# Reading a nanobody interface on flavin reductase, one replacement at a time

The target is a flavin reductase from Actinomycetes, possibly one domain of a longer protein. Enzymes of this family use a nicotinamide cofactor to reduce flavins. The binder is a nanobody, a single antibody domain that reaches its target mostly through three loops, CDR1, CDR2 and CDR3. All structures here are computed models, and whether a replacement helps, hurts or leaves binding alone is likewise a computed judgment, not a measurement.

Target sequence: MFRRVVGRFATGVAIVTTVDDGVDHAMTVNAFTSVSLDPLLVMFCAERTARFHDTVLASGTWAVSVLPDGLRAASEHLATRGRPIAGQLDGYRVHRGPVTGAPVLSEALAAVECRTHAVHPAGDHSIVVGEVLSLDVPNPDAEPLIFHDGRYRRIAR

Starting nanobody sequence: QVKLQESGGGLVQPGESLTLSCAVSVRISEIYTAGWYRQAPGKQREMVASINKKGSAIYLDSVKGRFTVSRDNTKNTVKLQMNSLKPEDTAIYYCNALALKGYYAQHYWGQGTQVTVSS

In silico complex, binder last:
Amino acid sequence: MFRRVVGRFATGVAIVTTVDDGVDHAMTVNAFTSVSLDPLLVMFCAERTARFHDTVLASGTWAVSVLPDGLRAASEHLATRGRPIAGQLDGYRVHRGPVTGAPVLSEALAAVECRTHAVHPAGDHSIVVGEVLSLDVPNPDAEPLIFHDGRYRRIAR
Amino acid sequence: QVKLQESGGGLVQPGESLTLSCAVSVRISEIYTAGWYRQAPGKQREMVASINKKGSAIYLDSVKGRFTVSRDNTKNTVKLQMNSLKPEDTAIYYCNALALKGYYAQHYWGQGTQVTVSS
């Protein structure tokens, strides 16, 4: 019932990425939003028991790649529990964020790089707030992948 | 409470070097990231360098290759080595740390130290 209700709020889909000891880590999120214009802050929510949670806090820097509608499969893969740690981003075009070195999906419609600004425990998740260090719109004509009613959707027209 | 105290600022000529130091009141092993920000008059504060627990560092593009951030766990300090200083590096430099407080982490700031590069 809770998931059904909150799923009525349509969102984009993003991949949060980081690099730790030379290893790339990634996780699908749809709990991503802007927080502040001064300073420039964004946030995402990470499950406290997910491997990504402790990794992104340890690295202290990360990137967000907003997904185009053509990357549904990447979203599904990087949301899958128990996926292998090594090679998570194999098969996707990535480049290094120029500030953080975190992997950025080259097909993203928008990307930001962040340094962690604050972490707030919130039940079974942490709210991870990031200070924006770089902004890019690498694919300005791309259409977003949408998540609504527990399903992937696309913008009409 | 986490307290940060900067030292090492001053007036230098272009091309000279300075080392900034930041004393941290908690064990530095409890700091997720530490680093340096700067603010020139009339400008927004900007991140200059950040270093995580494992010693991995990131830098503002304009200081890459000239500045180096480091952590000294035995002295509970964070340092910024600034080489090949330019007039555009003139600013107040602030030490910053993301530290654990109970169940959450937040940034703490020092009072700042002035760096002035003449001409």

Residues are numbered sequentially along each chain. The site poses a mixed chemical problem. The target offers an acidic pair, D20 and D21; a positively charged arginine, R115, with the acidic E131 nearby; greasy surface at L57, V119 and L133; and a strand, T116 to P121, whose backbone can hydrogen-bond. In the starting model, the binder's CDR2 faces the acids, residues from several regions surround R115, and CDR3 runs along the strand. Each question below compares a mutant with the current lead, which at first is the starting nanobody.

## The acidic pair and the arginine

Could K54Y make the binder attach to the target better than before? No, it is predicted to attach far less well, and the current lead stays. K54, in CDR2, forms salt bridges with the target's D20 and D21. Tyrosine has no positive charge to offer two acids, which probably explains much of the loss. The mutant has no reliable modelled pose, so its own contacts cannot be described.

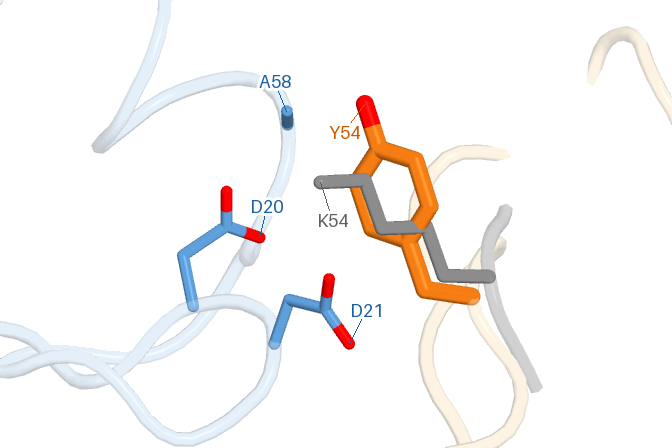
K54Y in close-up, with the old side chain in gray, the new one in orange and the target's D20, D21 and A58 in blue. In every panel, a dashed line is a polar contact in that particular model; the text goes by what most predictions agree on, which may be fewer bonds.

Do Y32W and N96K, made together, give a binder that is stickier to the target? No, the pair is predicted to be much less sticky, and neither replacement is kept. Y32, in CDR1, only grazes the target's L57, while N96, in CDR3, hydrogen-bonds to R115. Lysine would bring a positive charge towards that arginine, and like charges repel, so N96K is a plausible culprit. Still, the two were never separated, and the model gives no dependable pose.

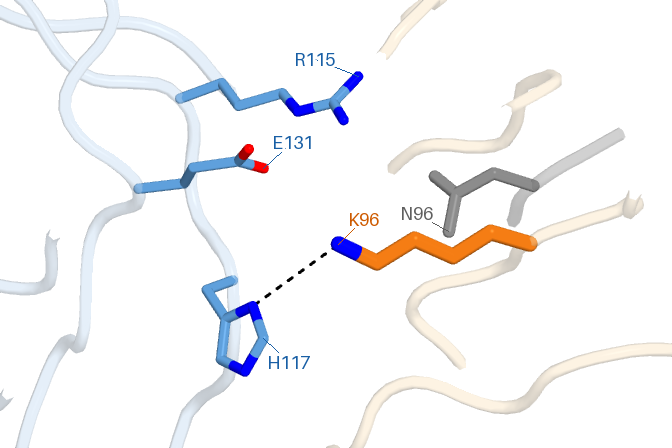
N96K in close-up, with the target's R115, H117 and E131.

Does pairing I58T with N96L impair binding to the target? Yes, binding is predicted to be badly impaired, and the lead is unchanged. I58, in CDR2, nestles against the target's T61, V99 and T100, and N96 again supplies its hydrogen bond to R115. Threonine is smaller and less greasy than isoleucine, and leucine cannot hydrogen-bond through its side chain, so each replacement could cost something. Which one costs more is unknown.

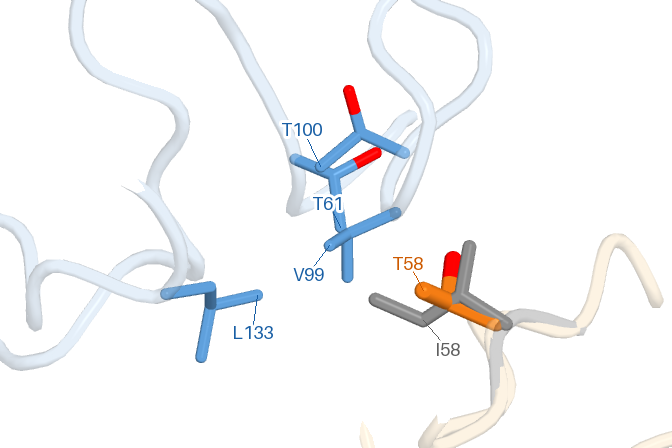
I58T laid onto the earlier design's pose, with the target's T61, V99, T100 and L133.

## Close quarters around R115

Will G35L let the binder engage the target more strongly? No, far less strongly, according to the prediction, so G35 remains. This glycine, in CDR1, has only slight contact with the target's R115, so little direct contact was at stake. The likelier problem is size: leucine puts a bulky side chain where there was none. No trustworthy pose emerges to confirm it.

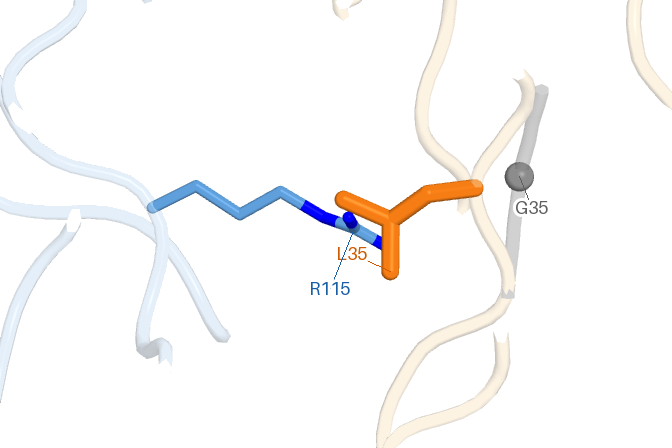
G35L laid onto the earlier design's pose, with the target's R115.

Does the binder attach better after S50T? No, the mutant is expected to attach far less well, and the lead keeps its serine. S50, in CDR2, both hydrogen-bonds to R115 and lies against it. Threonine keeps the hydroxyl group and adds only a methyl, so the large predicted drop suggests that there is little spare room here. The mutant's pose is too uncertain to show what moved.

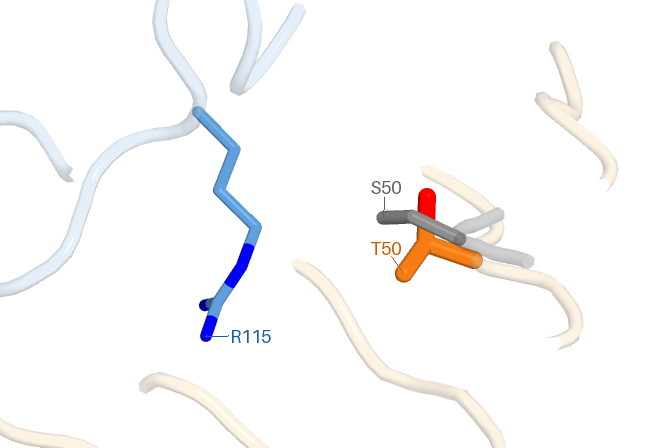
S50T in close-up, with the target's R115.

Is the binder any stickier with Y104H? No, it is predicted to be about equally sticky, and the lead stays as it is. Y104, in CDR3, rests against the target's H120. Histidine, also aromatic, rests there too and reaches P121 as well. Meanwhile T33 loses its contact with G60, and K54 no longer packs against D20. These gains and losses may roughly cancel.

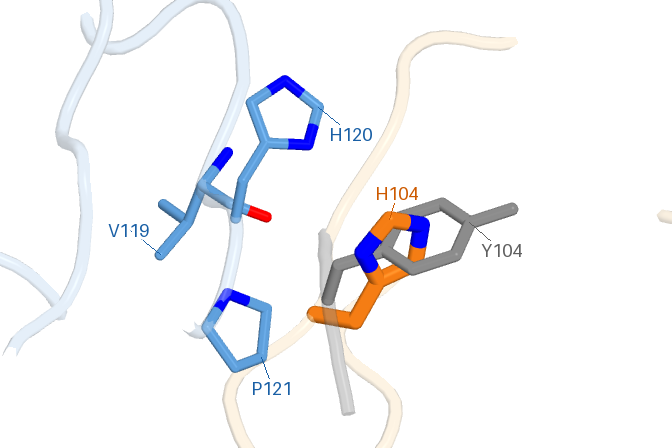
Y104H in close-up, with the target's V119, H120 and P121.

Do S50Y and L98Y, introduced together, impair binding? Yes, severely, by prediction, and both are dropped. S50 is the serine that contacts R115; L98, in CDR3, sits against the target's T116. Both replacements install a much larger aromatic side chain. At position 50 this fits the idea of a tight space, since even threonine fared badly there. L98Y cannot be judged alone, and the pose is unreliable.

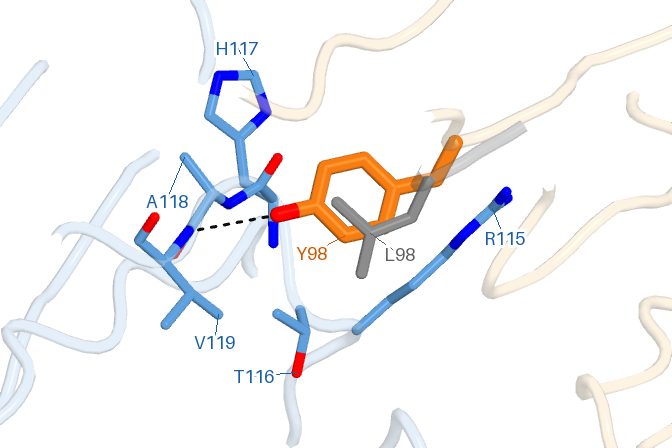
L98Y in close-up, with the target's R115, T116, H117, A118 and V119.

Will G35F strengthen the binder's hold on the target? No, the hold is predicted to be far weaker, and glycine stays. As with G35L, the original residue makes only a passing contact with R115, and the replacement adds a large side chain. Two differently shaped bulky groups now share the same predicted fate, which strengthens the inference that position 35 has no room for them. Again, no firm pose is available.

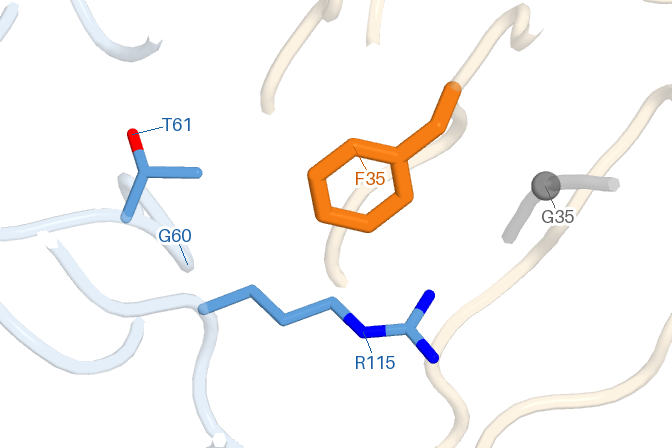
G35F in close-up, with the target's G60, T61 and R115.

Does A105L help the binder attach to the target? Yes, it is predicted to attach better, and the mutant becomes the current lead. Position 105, in CDR3, lies beside the target's V119, and the two residues are joined by a hydrogen bond between their backbones. Leucine keeps that bond and the side-chain contact. Its larger greasy surface probably suits valine better than alanine's small methyl. The gain comes even though T33 gives up its packing against G60, and K54 its packing against D20.

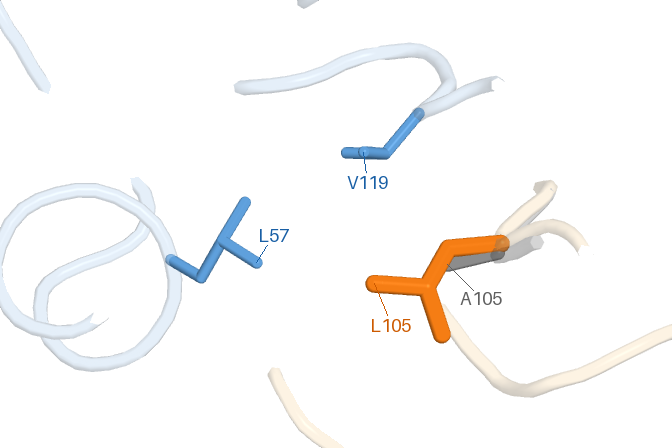
A105L in close-up, with the target's L57 and V119.

## The G60 side and the first two loops

With L105 in place, does T33Q make the binder stickier? No, it is predicted to be about equally sticky, so T33 stays. In the current lead, T33, in CDR1, makes only light contact with the target's G60 and R115. Glutamine does more on paper: its side chain hydrogen-bonds to the backbone of G60 and rests against that residue. The contacts do not show why this brings no predicted benefit.

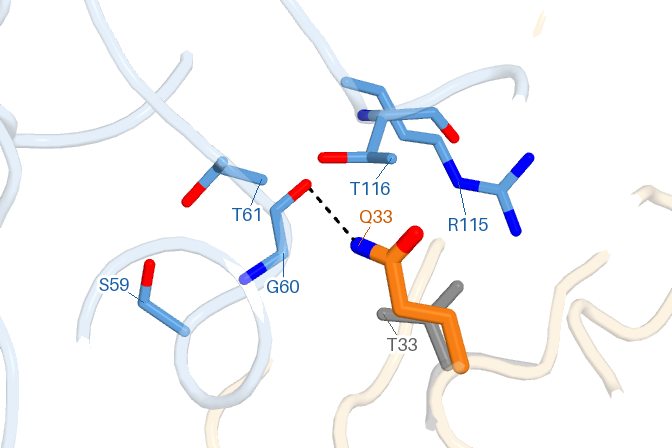
T33Q in close-up, with the target's S59, G60, T61, R115 and T116.

Is binding impaired by N52F and Y103I together? Yes, it is predicted to be greatly impaired, and neither replacement is carried forward. N52, in CDR2, uses its side chain to hydrogen-bond to the backbone of the target's S59; phenylalanine's side chain cannot. Y103, in CDR3, makes only a light contact with P121. Losing the asparagine's bond is therefore the more obvious cost, but the pair does not prove it, and no reliable pose helps decide.

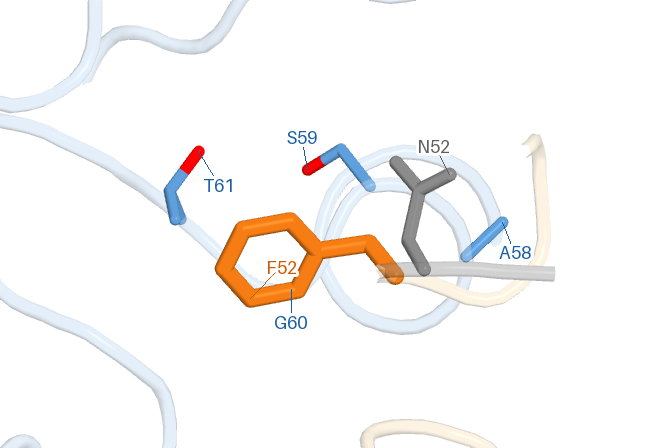
N52F in close-up, with the target's A58, S59, G60 and T61.

Will A34P let the binder engage the target more strongly? No, much less strongly, by prediction, and the alanine remains. A34, in CDR1, has only marginal contact with R115, so lost contact explains little. Proline stiffens the backbone, and that may disturb the loop, but without a dependable pose this remains a guess.

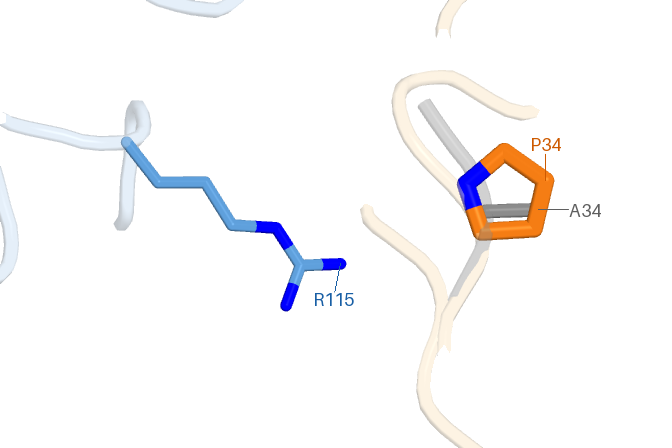
A34P in close-up, with the target's R115.

## CDR3 along the strand

Could L105Y improve on the leucine now at position 105? No, the mutant is predicted to attach less well, and leucine stays. Tyrosine keeps both the backbone hydrogen bond to V119 and the packing against it, so the listed contacts do not account for the drop. One possible reason is that tyrosine's polar hydroxyl suits this greasy spot less well.

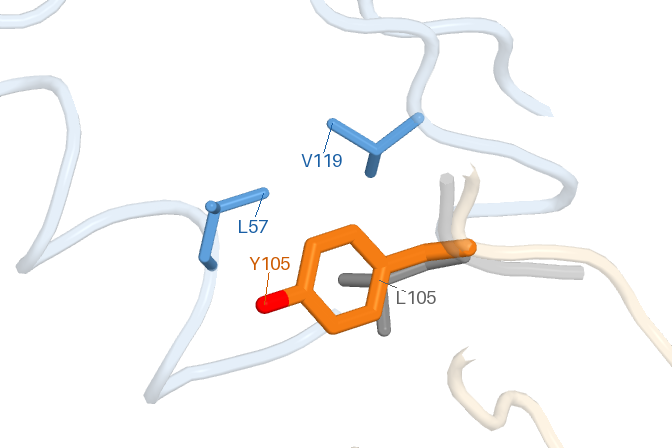
L105Y in close-up, with the target's L57 and V119.

Do N96E and L105F, combined, make a stickier binder? No, a far less sticky one is predicted, and the lead does not change. N96 hydrogen-bonds to R115, and L105 lies against V119. Glutamate's negative charge might be expected to attract arginine, so a simple charge argument does not explain the result. The pose is unreliable, and the two effects cannot be separated.

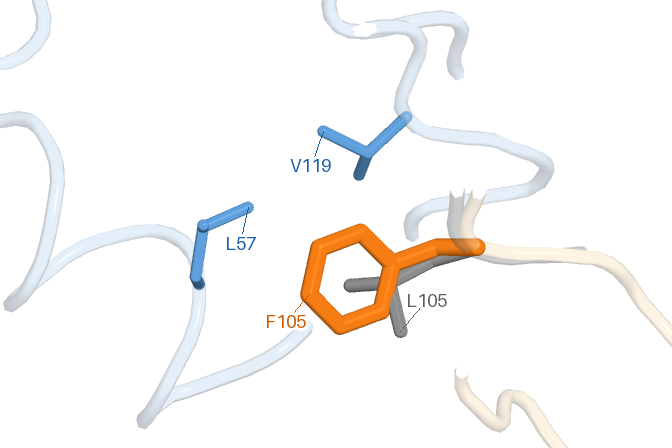
L105F in close-up, with the target's L57 and V119.

Does Y103E impair binding? No, binding is predicted to improve, and this mutant becomes the current lead, now carrying L105 and E103. Position 103, in CDR3, lightly touches the target's P121 before and after the replacement. The contacts therefore offer no explanation for the gain; they show only that the large aromatic side chain was doing little here.

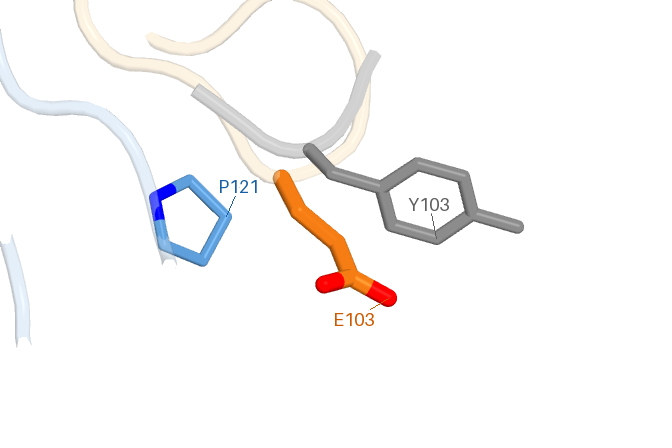
Y103E in close-up, with the target's P121.

Will Y104S and H107N together let the binder engage the target more strongly? Yes, more strongly, according to the prediction, and both join the current lead. Both positions are in CDR3. Y104 rested against H120 and P121; S104 hydrogen-bonds to H120 instead. The side chain of H107 bonded to the backbone of T116 and packed against H117; that of N107 bonds to the backbone of H117. E103 also settles more firmly against P121. Small polar side chains seem able to serve this strand well, though the credit belongs to the pair.

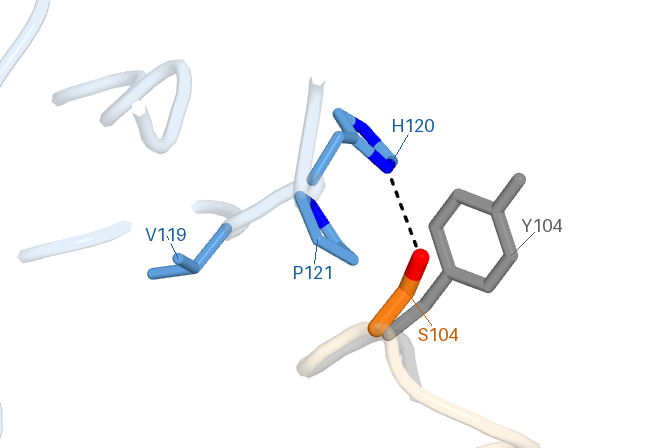
Y104S in close-up, with the target's V119, H120 and P121.

Does the binder attach better after Y59I and N96Y? No, it is predicted to attach less well, and both are set aside. Y59, in CDR2, has no steady contact with the target, and neither does its isoleucine replacement. At position 96, tyrosine stacks against R115 instead of hydrogen-bonding to it. N107 gains a hydrogen bond to R115, but S50 loses its contacts with that arginine, and K64 loses its bond to the backbone of P98. Tyrosine's extra size may crowd its neighbors, though the pair leaves this open.

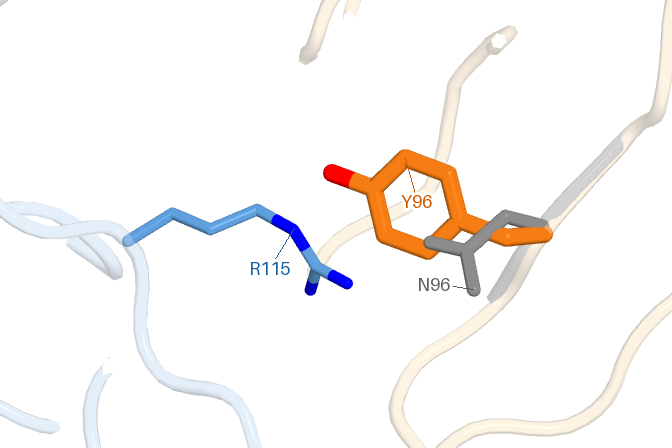
N96Y in close-up, with the target's R115.

## The assembled interface

The best design overall is therefore the lead carrying A105L, Y103E, Y104S and H107N. It is predicted to bind far better than the starting nanobody, and its modelled interface is confident.

Final nanobody sequence: QVKLQESGGGLVQPGESLTLSCAVSVRISEIYTAGWYRQAPGKQREMVASINKKGSAIYLDSVKGRFTVSRDNTKNTVKLQMNSLKPEDTAIYYCNALALKGESLQNYWGQGTQVTVSS

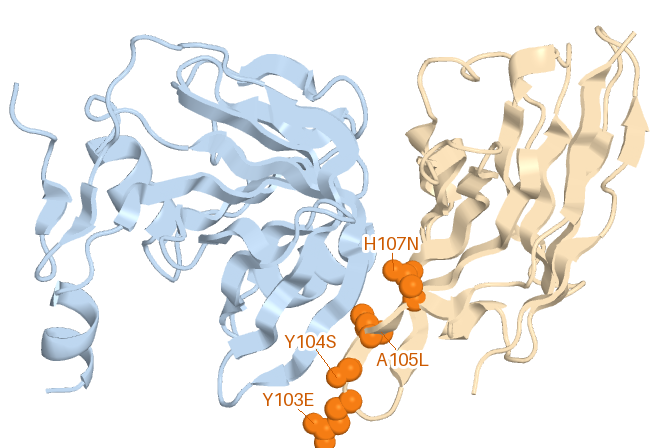
The whole final complex, with the target in pale blue, the binder in pale orange and the side chains that differ from the start as orange spheres.

## What this target wants from a binder

The predictions favor a positive charge at position 54, facing D20 and D21; tyrosine there fares far worse. Around R115, they favor small residues: serine at 50, where even threonine fails, and glycine at 35, where leucine and phenylalanine both fail. Proline at 34 is also best avoided. Asparagine at 96 looks valuable for its hydrogen bond to R115, since lysine, leucine, glutamate and tyrosine all appear in weaker mutants, but each came with a second replacement.

Along the strand, position 105 favors a greasy, mid-sized side chain: leucine beats both alanine and tyrosine. Glutamate is preferred to tyrosine at 103, for reasons the contacts do not reveal. Serine at 104 and asparagine at 107 are favored as a pair, offering hydrogen bonds to H120 and to the backbone of H117.

Keeping isoleucine at 58, against T61, V99 and T100, and asparagine at 52, bonded to the backbone of S59, is sensible but less certain, because their replacements were tested only in company. Position 33 looks tolerant: threonine and glutamine are predicted to do about equally well. The broader lesson is to match charge with charge at the acids, keep side chains small near the arginine, and place greasy or hydrogen-bonding groups along the strand according to what each target residue offers.